# Design review: a minibinder for a Pseudomonas Rieske protein

The target is a Rieske (2Fe-2S) domain-containing protein from Pseudomonas.

Target sequence: MSGALHIPRERLPAPGGRSLIHHKNGIVLLFDVEGCLYAIDDRCPHAGASLYSGRLDGRWLQCPAHGLKFNLDTGCPAGIKGFGVRRYPIEWRADECYLLLDEAIAEEVSA

Starting binder sequence: SSPEEAAEEVRQLVMAFILMLEKGYPERELREVKRLIARKVLEAGSRARELVRRMDRLFERIMSGAPDVRREFEAFKRELLRLIRAQ

Here is the predicted structure of the unmutated complex.
């Protein structure tokens, strides 16, 4: 109820795959990249185009509408801060996946 | 990296600049992206300094609201990419 959303195992992406998670405030994309799970907003920051069908090359997701690439680790284009796609932390509790919706990470990451 | 990789990096930065400009991002943030483009272009070779000076003049025209800037910017983008690929 604090903004953590339980993700059932059947809604998690297959290895190398992706899935859409609807919640009351929008759509979150989940990606599995080499066993690491990433959660981002579905909508590209410019025009709100869906990123679901975007080409993924390593950790770089290319918007199908305008071709701009976003790093899944930062949410940003290469070298840019303060512009990109919002990310959501993922927490595992007793082997169950939770998206921390209230702790969304800005386009810029301190990592 | 290869000239093609460098050209792609510049293309991505220019695309991000255009999107940020269309969304009304403040001049300070647009200027930071311009600096990133300039840095990447200068890494491409010795002829890059003149292109960077032209980019700076174009940027100031954009910020001042000059007419015909979008067409001028597209032409400049093509010239930047051609230079980088030739290096």
């Amino acid at each position: 109820m604090s903004g953590a959303l339980h993700i059932p195992r059947e809604r998690l992406p297959a290895p190398g795959g992706r899935s859409l998670i609807h919640h009351k405030n929008g759509i979150v994309l989940l990606f599995d990249v080499e066993g690491c799970l990433y959660a981002i907003d579905d909508r590209c920051p410019h025009a709100g185009a869906s990123l679901y069908s975007g080409r993924l090359d390593g950790r770089w997701l290319q918007c199908p509408a305008h071709g701009l690439k976003f790093n899944l680790d930062t949410g940003c284009p290469a070298g840019i801060k303060g512009f990109g796609v919002r990310r959501y932390p993922i927490e595992w509790r007793a082997d169950e996946c939770y998206l921390l919706l209230d702790e969304a990470i800005a386009e810029e990451v301190s990592a | 990296s290869s000239p093609e990789e460098a050209a792609e990096e510049v293309r991505q930065l220019v695309m991000a600049f255009i999107l940020m400009l269309e969304k009304g991002y403040p001049e300070r943030e647009l200027r930071e992206v311009k600096r990133l483009i300039a840095r990447k272009v200068l890494e491409a070779g010795s002829r890059a300094r003149e292109l960077v000076r032209r980019m700076d003049r174009l940027f100031e025209r954009i910020m001042s609201g000059a007419p015909d800037v979008r067409r001028e910017f597209e032409a400049f983008k093509r010239e930047l990419l051609r230079l980088i690929r030739a290096q």

Binding has not been measured; all structures and outcomes here are computed predictions.

## Met20Trp

Met20, on the binder's first helix, rests against target Phe83. Relative to the parent sequence (the best design so far), Met20Trp makes the predicted interaction weaker. The variant has no reliable placement on the target, so its contacts are unknown. The rigid indole may fit poorly where a flexible methionine can adapt. Met20 stays.

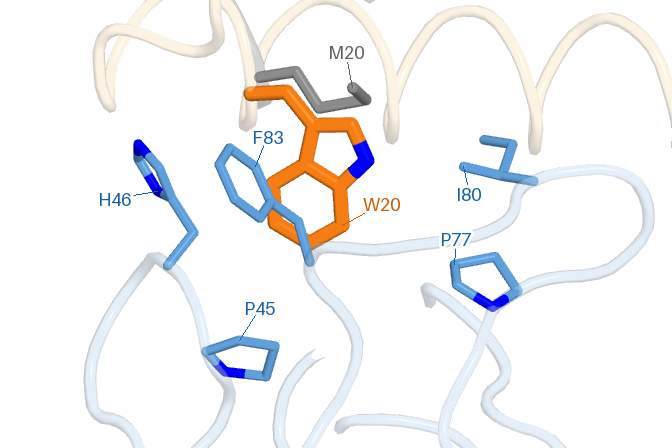
Met20Trp, with the old side chain in gray, the new one in orange, and target Pro45, His46, Pro77, Ile80 and Phe83 in blue. In every panel, a dashed line is a polar contact in that particular model; some don't hold up in repeat predictions, and the text doesn't count them.

## Met15Gln

Binder Met15, also on helix 1, lies against the target's strand residues Gly67 and Leu68. Met15Gln weakens the modelled association and is dropped. No dependable binding geometry emerges. Glutamine has a similar length, so the likely problem is a polar amide against a nonpolar patch.

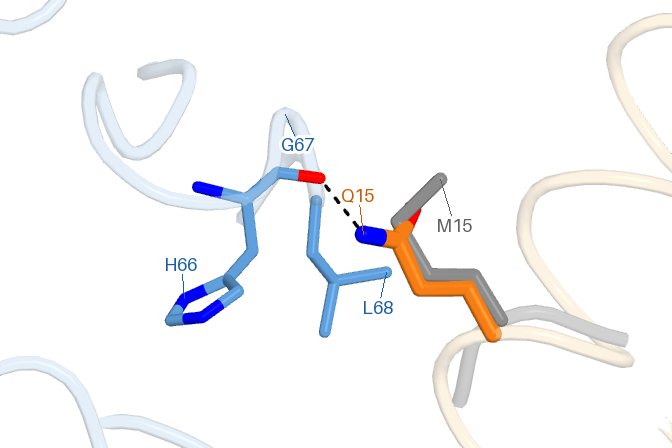
Met15Gln beside target His66, Gly67 and Leu68.

## Met20Arg and Glu22Met

Consider Met20Arg with Glu22Met, which replace the helix 1 residues that touch target Phe83 and hydrogen-bond to target His46, respectively. Predicted binding is much worse, and neither edit is kept. The complex cannot be modelled with confidence. A charge beside Phe83 or the loss of the carboxylate could be responsible, and this variant cannot separate them.

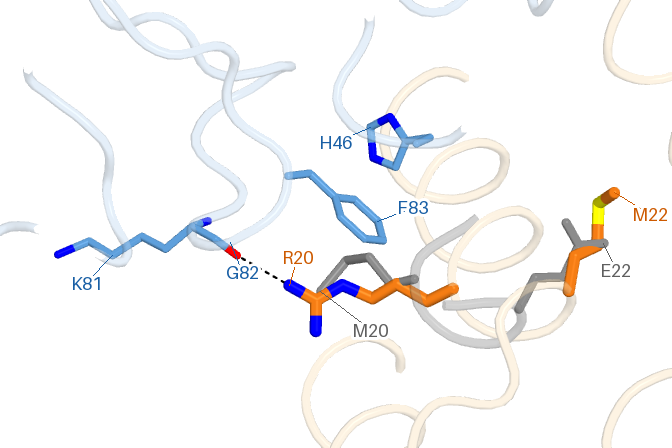
Met20Arg and Glu22Met with target His46, Lys81, Gly82 and Phe83.

## Asp68Gly

Asp68 sits in a binder loop without lasting target contact. Asp68Gly makes the computed interaction neither clearly stronger nor weaker, so the parent sequence stands. Glycine does not engage the target either, which probably explains the indifference.

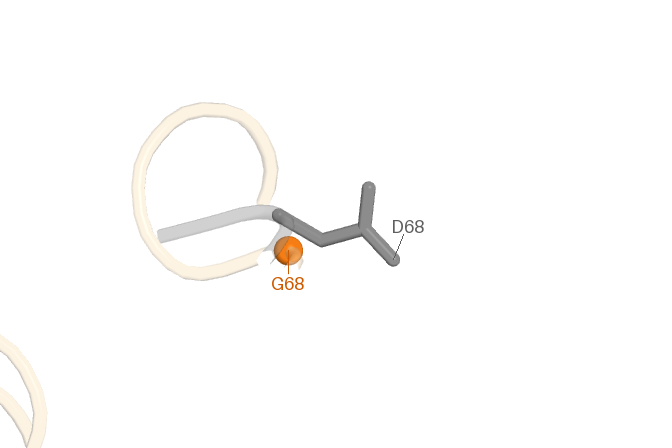
Asp68Gly, with the old binder overlaid on the new pose and no target residue close enough to draw.

## Ala16Thr

Ala16, on binder helix 1, fits against target Leu68 and Phe83. Ala16Thr greatly weakens the predicted association and is discarded. The variant's position on the target is uncertain, but a branched, partly polar side chain plausibly crowds a space suited to a methyl group.

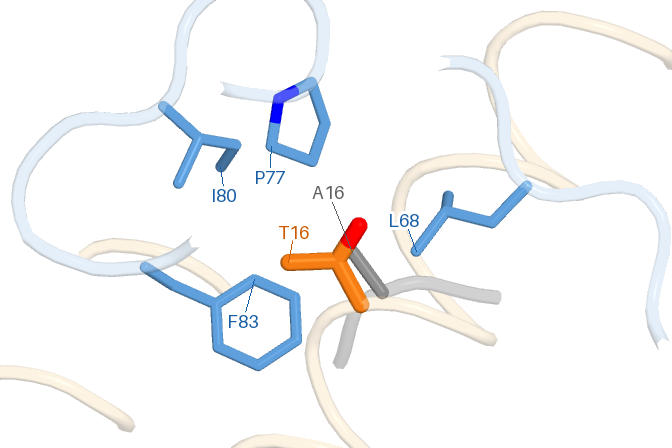
Ala16Thr among target Leu68, Pro77, Ile80 and Phe83.

## Val33Tyr

Consider Val33Tyr, at a binder helix 2 position that touches the target's loop residue Ile80. The edit is expected to worsen binding, so valine stays. No trustworthy pose is available to inspect; tyrosine may simply be too large to sit against this loop.

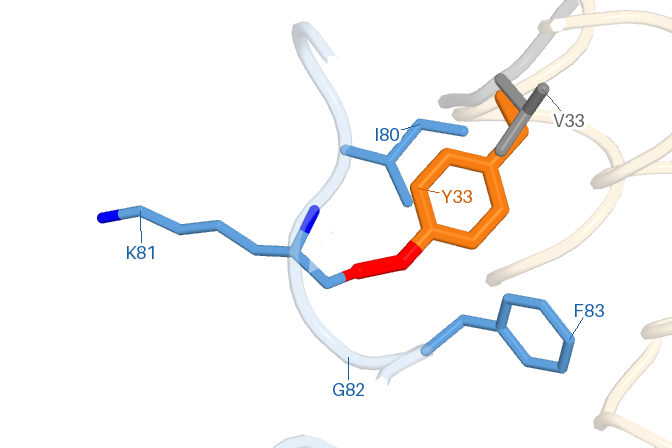
Val33Tyr near target Ile80, Lys81, Gly82 and Phe83.

## Leu19Met and Tyr25Leu

Binder Leu19, on helix 1, touches target His46, His66 and Phe83, while Tyr25 in the following loop also meets Phe83. Together, Leu19Met and Tyr25Leu make the predicted interaction stronger, and this variant becomes the parent sequence.

Met19 retains the old partners and adds target Leu68, while Leu25 still touches Phe83. The longer, unbranched methionine may fill the space between these side chains better. Neither edit is tested alone, so the gain belongs to the pair.

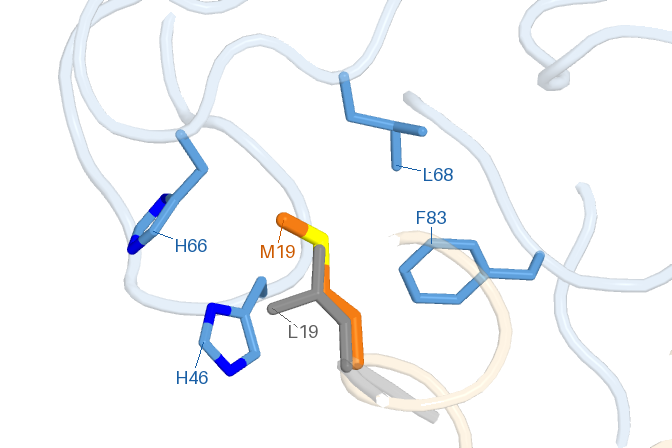
Leu19Met with target His46, His66, Leu68 and Phe83.

## Ala16Ser

In the new parent sequence, binder Ala16 contacts target Leu68. Ala16Ser weakens the computed association and is not kept. Ser16 touches target Ile80 instead, and binder Met15 loses contact with target Gly67. As with threonine, an added hydroxyl seems ill suited to these close, hydrophobic surroundings.

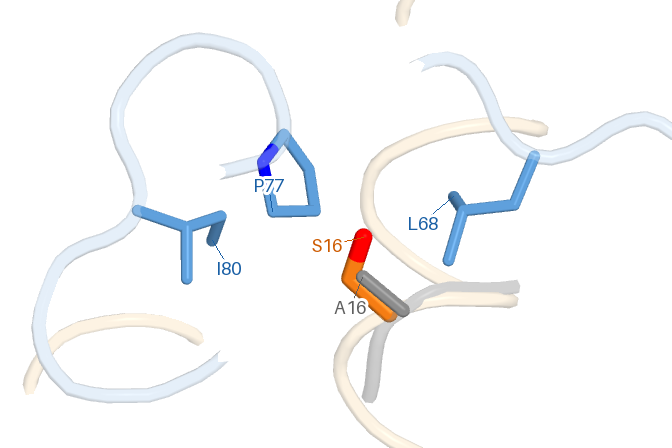
Ala16Ser beside target Leu68, Pro77 and Ile80.

## Glu22Thr

Consider Glu22Thr, where the binder's glutamate both hydrogen-bonds to target His46 and lies against it. Modelled binding worsens, and Glu22 stays. Threonine only grazes the histidine, and the hydrogen bond is gone, probably because the short side chain lacks the reach.

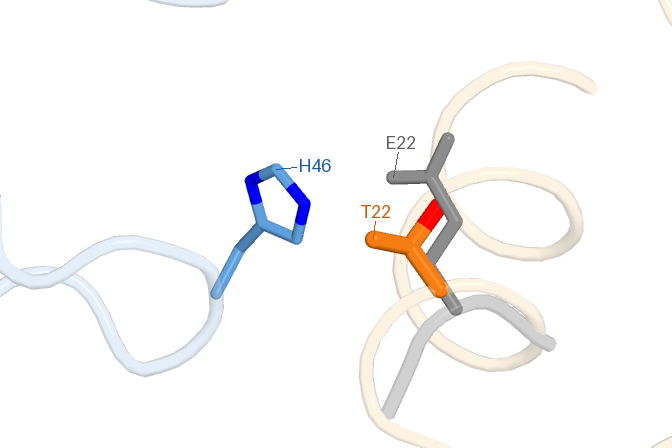
Glu22Thr with target His46.

## Ala16Phe and Gly24Ile

Binder Ala16 touches target Leu68, whereas Gly24, in a binder loop, has no consistent partner. Combining Ala16Phe with Gly24Ile makes the predicted interaction much weaker, and both are dropped. No convincing bound arrangement results. Crowding at position 16 would agree with the earlier edits there, though losing the loop's flexible glycine may also matter.

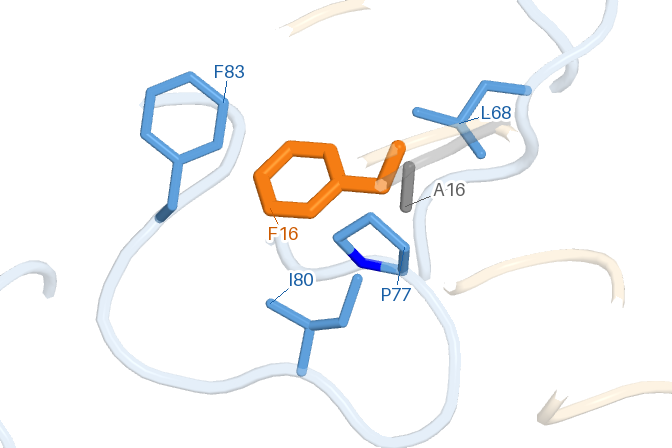
Ala16Phe among target Leu68, Pro77, Ile80 and Phe83.

## Gln12Ala

Gln12, on binder helix 1, hydrogen-bonds to the backbone of target Gly67 and Lys69 and lies against Leu68 and Lys69. Gln12Ala sharply weakens the modelled association and is rejected. The binder can no longer be placed reliably. A glutamine amide can both donate and accept hydrogen bonds, so it likely anchors the helix to this strand as a methyl group cannot.

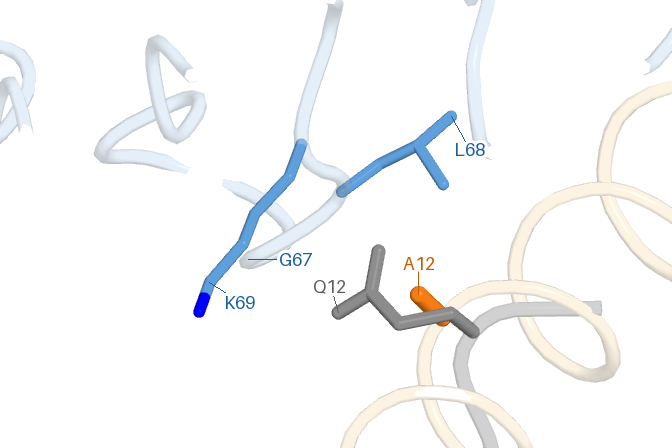
Gln12Ala beside target Gly67, Leu68 and Lys69.

## Ala38Gly

Consider Ala38Gly, at a binder helix 2 position with no persistent target contact. Predicted binding improves, and the edit joins the parent sequence.

Gly38 has no steady partner either. Elsewhere, Leu81 and Ile84 on binder helix 4 gain contacts with target His66 and Gly67, respectively, while binder Met15 loses Gly67. Removing the methyl may let the helices settle differently, but local contacts do not explain the gain.

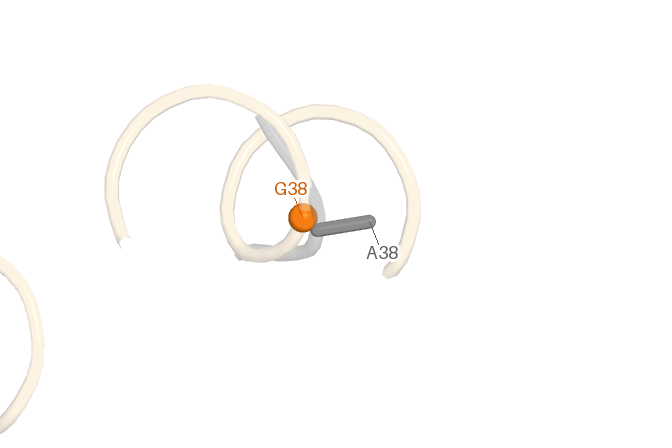
Ala38Gly, with no target residue near enough to draw.

## Glu29Met

Glu29, on binder helix 2, touches target Val109. Glu29Met makes the computed interaction stronger and is carried forward. Methionine keeps Val109 and also reaches target Gly82, while binder Leu25 regains contact with target Phe83. A flexible nonpolar side chain probably suits this valine and glycine surface better than a carboxylate.

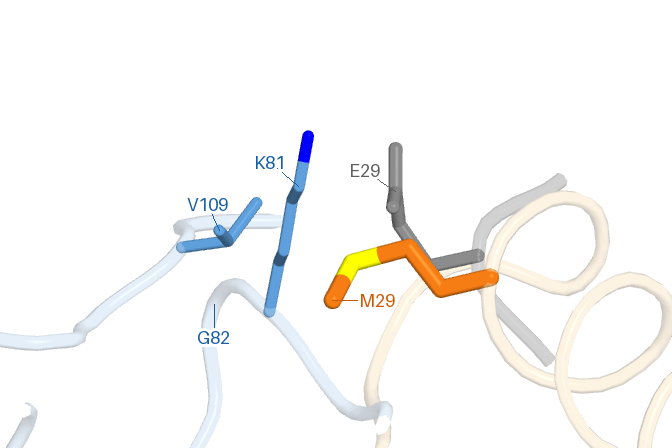
Glu29Met with target Lys81, Gly82 and Val109.

## Glu22Leu and Arg85Lys

Binder Glu22 hydrogen-bonds to target His46, and Arg85, on binder helix 4, to the backbone of target Pro64. Glu22Leu with Arg85Lys weakens the predicted association, leaving the parent sequence unchanged. Lys85 preserves the backbone bond, whereas Leu22 touches His46 without a hydrogen bond. That loss is the likelier cause, although the edits are not separated.

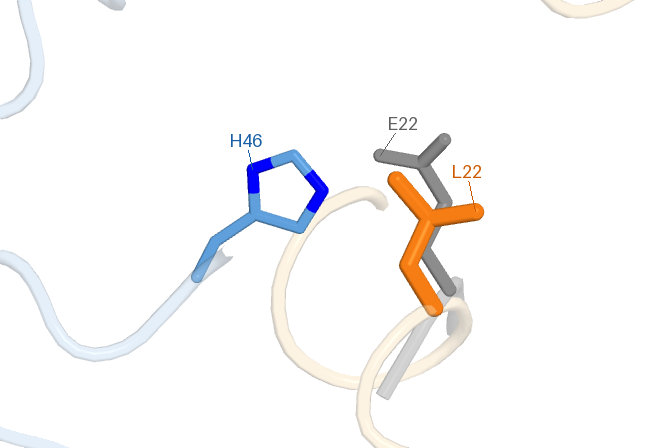
Glu22Leu beside target His46.

## Glu22Asp and Ile84Leu

Consider Glu22Asp with Ile84Leu, which alter the binder's partners for target His46 and Gly67, respectively. The pair is expected to worsen binding and is dropped. Asp22 still hydrogen-bonds to His46 and Leu84 still touches Gly67, so the contacts leave the result unexplained. Either the shorter acid or the shifted branch could subtly impair the fit.

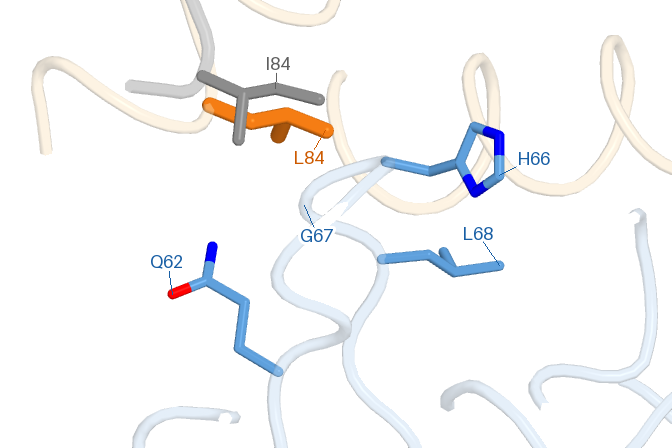
Ile84Leu near target Gln62, His66, Gly67 and Leu68.

## Pro26Gln

Pro26, in the loop between binder helices 1 and 2, rests on target Val109. Pro26Gln makes the modelled interaction weaker, so proline stays. Glutamine touches target Ala111 instead. The proline ring may both stiffen the loop and offer valine a better nonpolar partner.

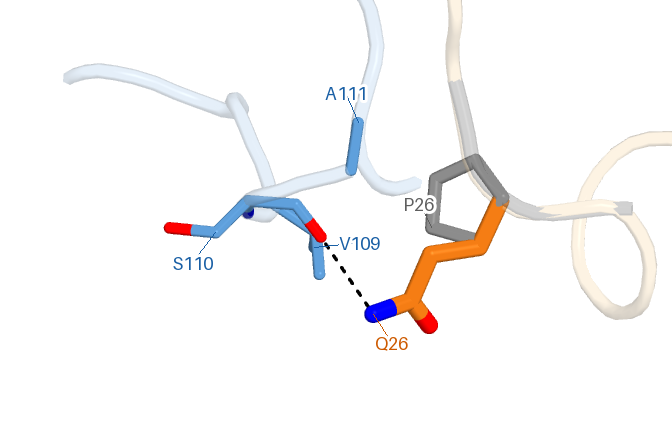
Pro26Gln with target Val109, Ser110 and Ala111.

## Arg85Ala

Binder Arg85 donates a hydrogen bond to the backbone of target Pro64. Arg85Ala leaves the predicted association about the same and is not adopted. Alanine makes no sustained target contact, suggesting that this bond near the binder's C terminus contributes little, perhaps because water can readily replace it.

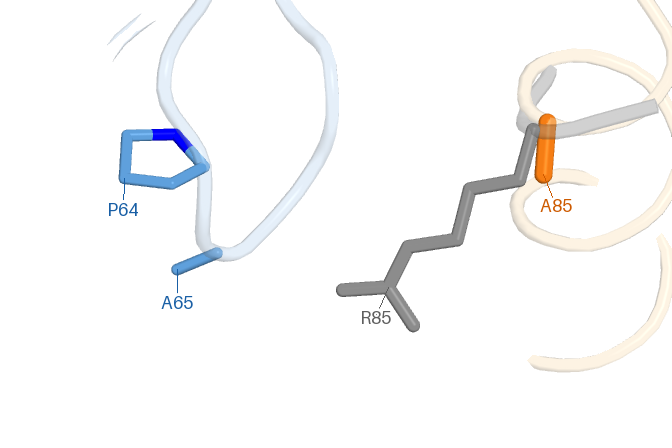
Arg85Ala beside target Pro64 and Ala65.

## Glu22Ile

Consider Glu22Ile, which again replaces the binder's hydrogen-bond partner for target His46. Computed binding worsens, and glutamate is retained. Isoleucine lies against the histidine but cannot hydrogen-bond to it, suggesting that nonpolar contact alone is an inadequate substitute.

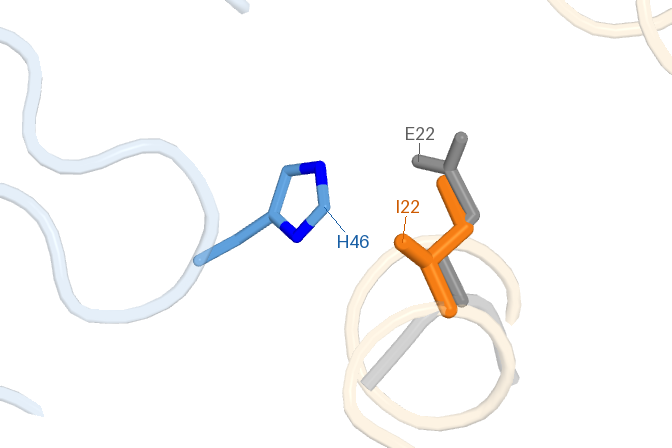
Glu22Ile with target His46.

## The resulting design

The best design carries Leu19Met, Tyr25Leu, Glu29Met and Ala38Gly. It is predicted to bind far better than the starting sequence, with a confidently modelled interface.

Final binder sequence: SSPEEAAEEVRQLVMAFIMMLEKGLPERMLREVKRLIGRKVLEAGSRARELVRRMDRLFERIMSGAPDVRREFEAFKRELLRLIRAQ

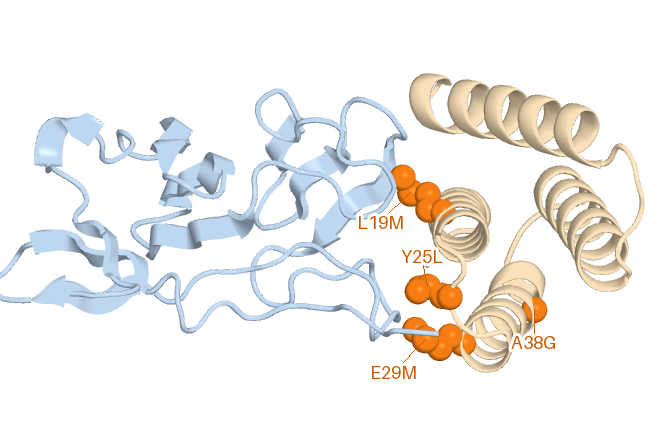
The whole final complex, with the target in pale blue, the binder in pale orange and side chains that differ from the start as orange spheres.

## What this target wants from a binder

The predictions favor a helix that presents nonpolar side chains to target His66, Leu68, Ile80 and Phe83, flanked by polar anchors. Binder Gln12 supplies an amide for the backbone of target Gly67 and Lys69, and binder Glu22 a long carboxylate for target His46. Between them, the predictions favor a small alanine at 16 and flexible methionines at 15 and 20. Met19 is favored as part of a pair with Leu25.

Beyond that helix, the models favor nonpolar binder residues against the target's loops: Pro26 and Met29 at Val109, and a compact Val33 at Ile80. Binder Gly38 appears to help indirectly, while its Asp68 and Arg85 tolerate the replacements tried.

The predictions argue against removing the binder's amide at 12, replacing its glutamate at 22, enlarging position 16, putting glutamine at 15 or 26, or placing bulky aromatic rings at 20 or 33.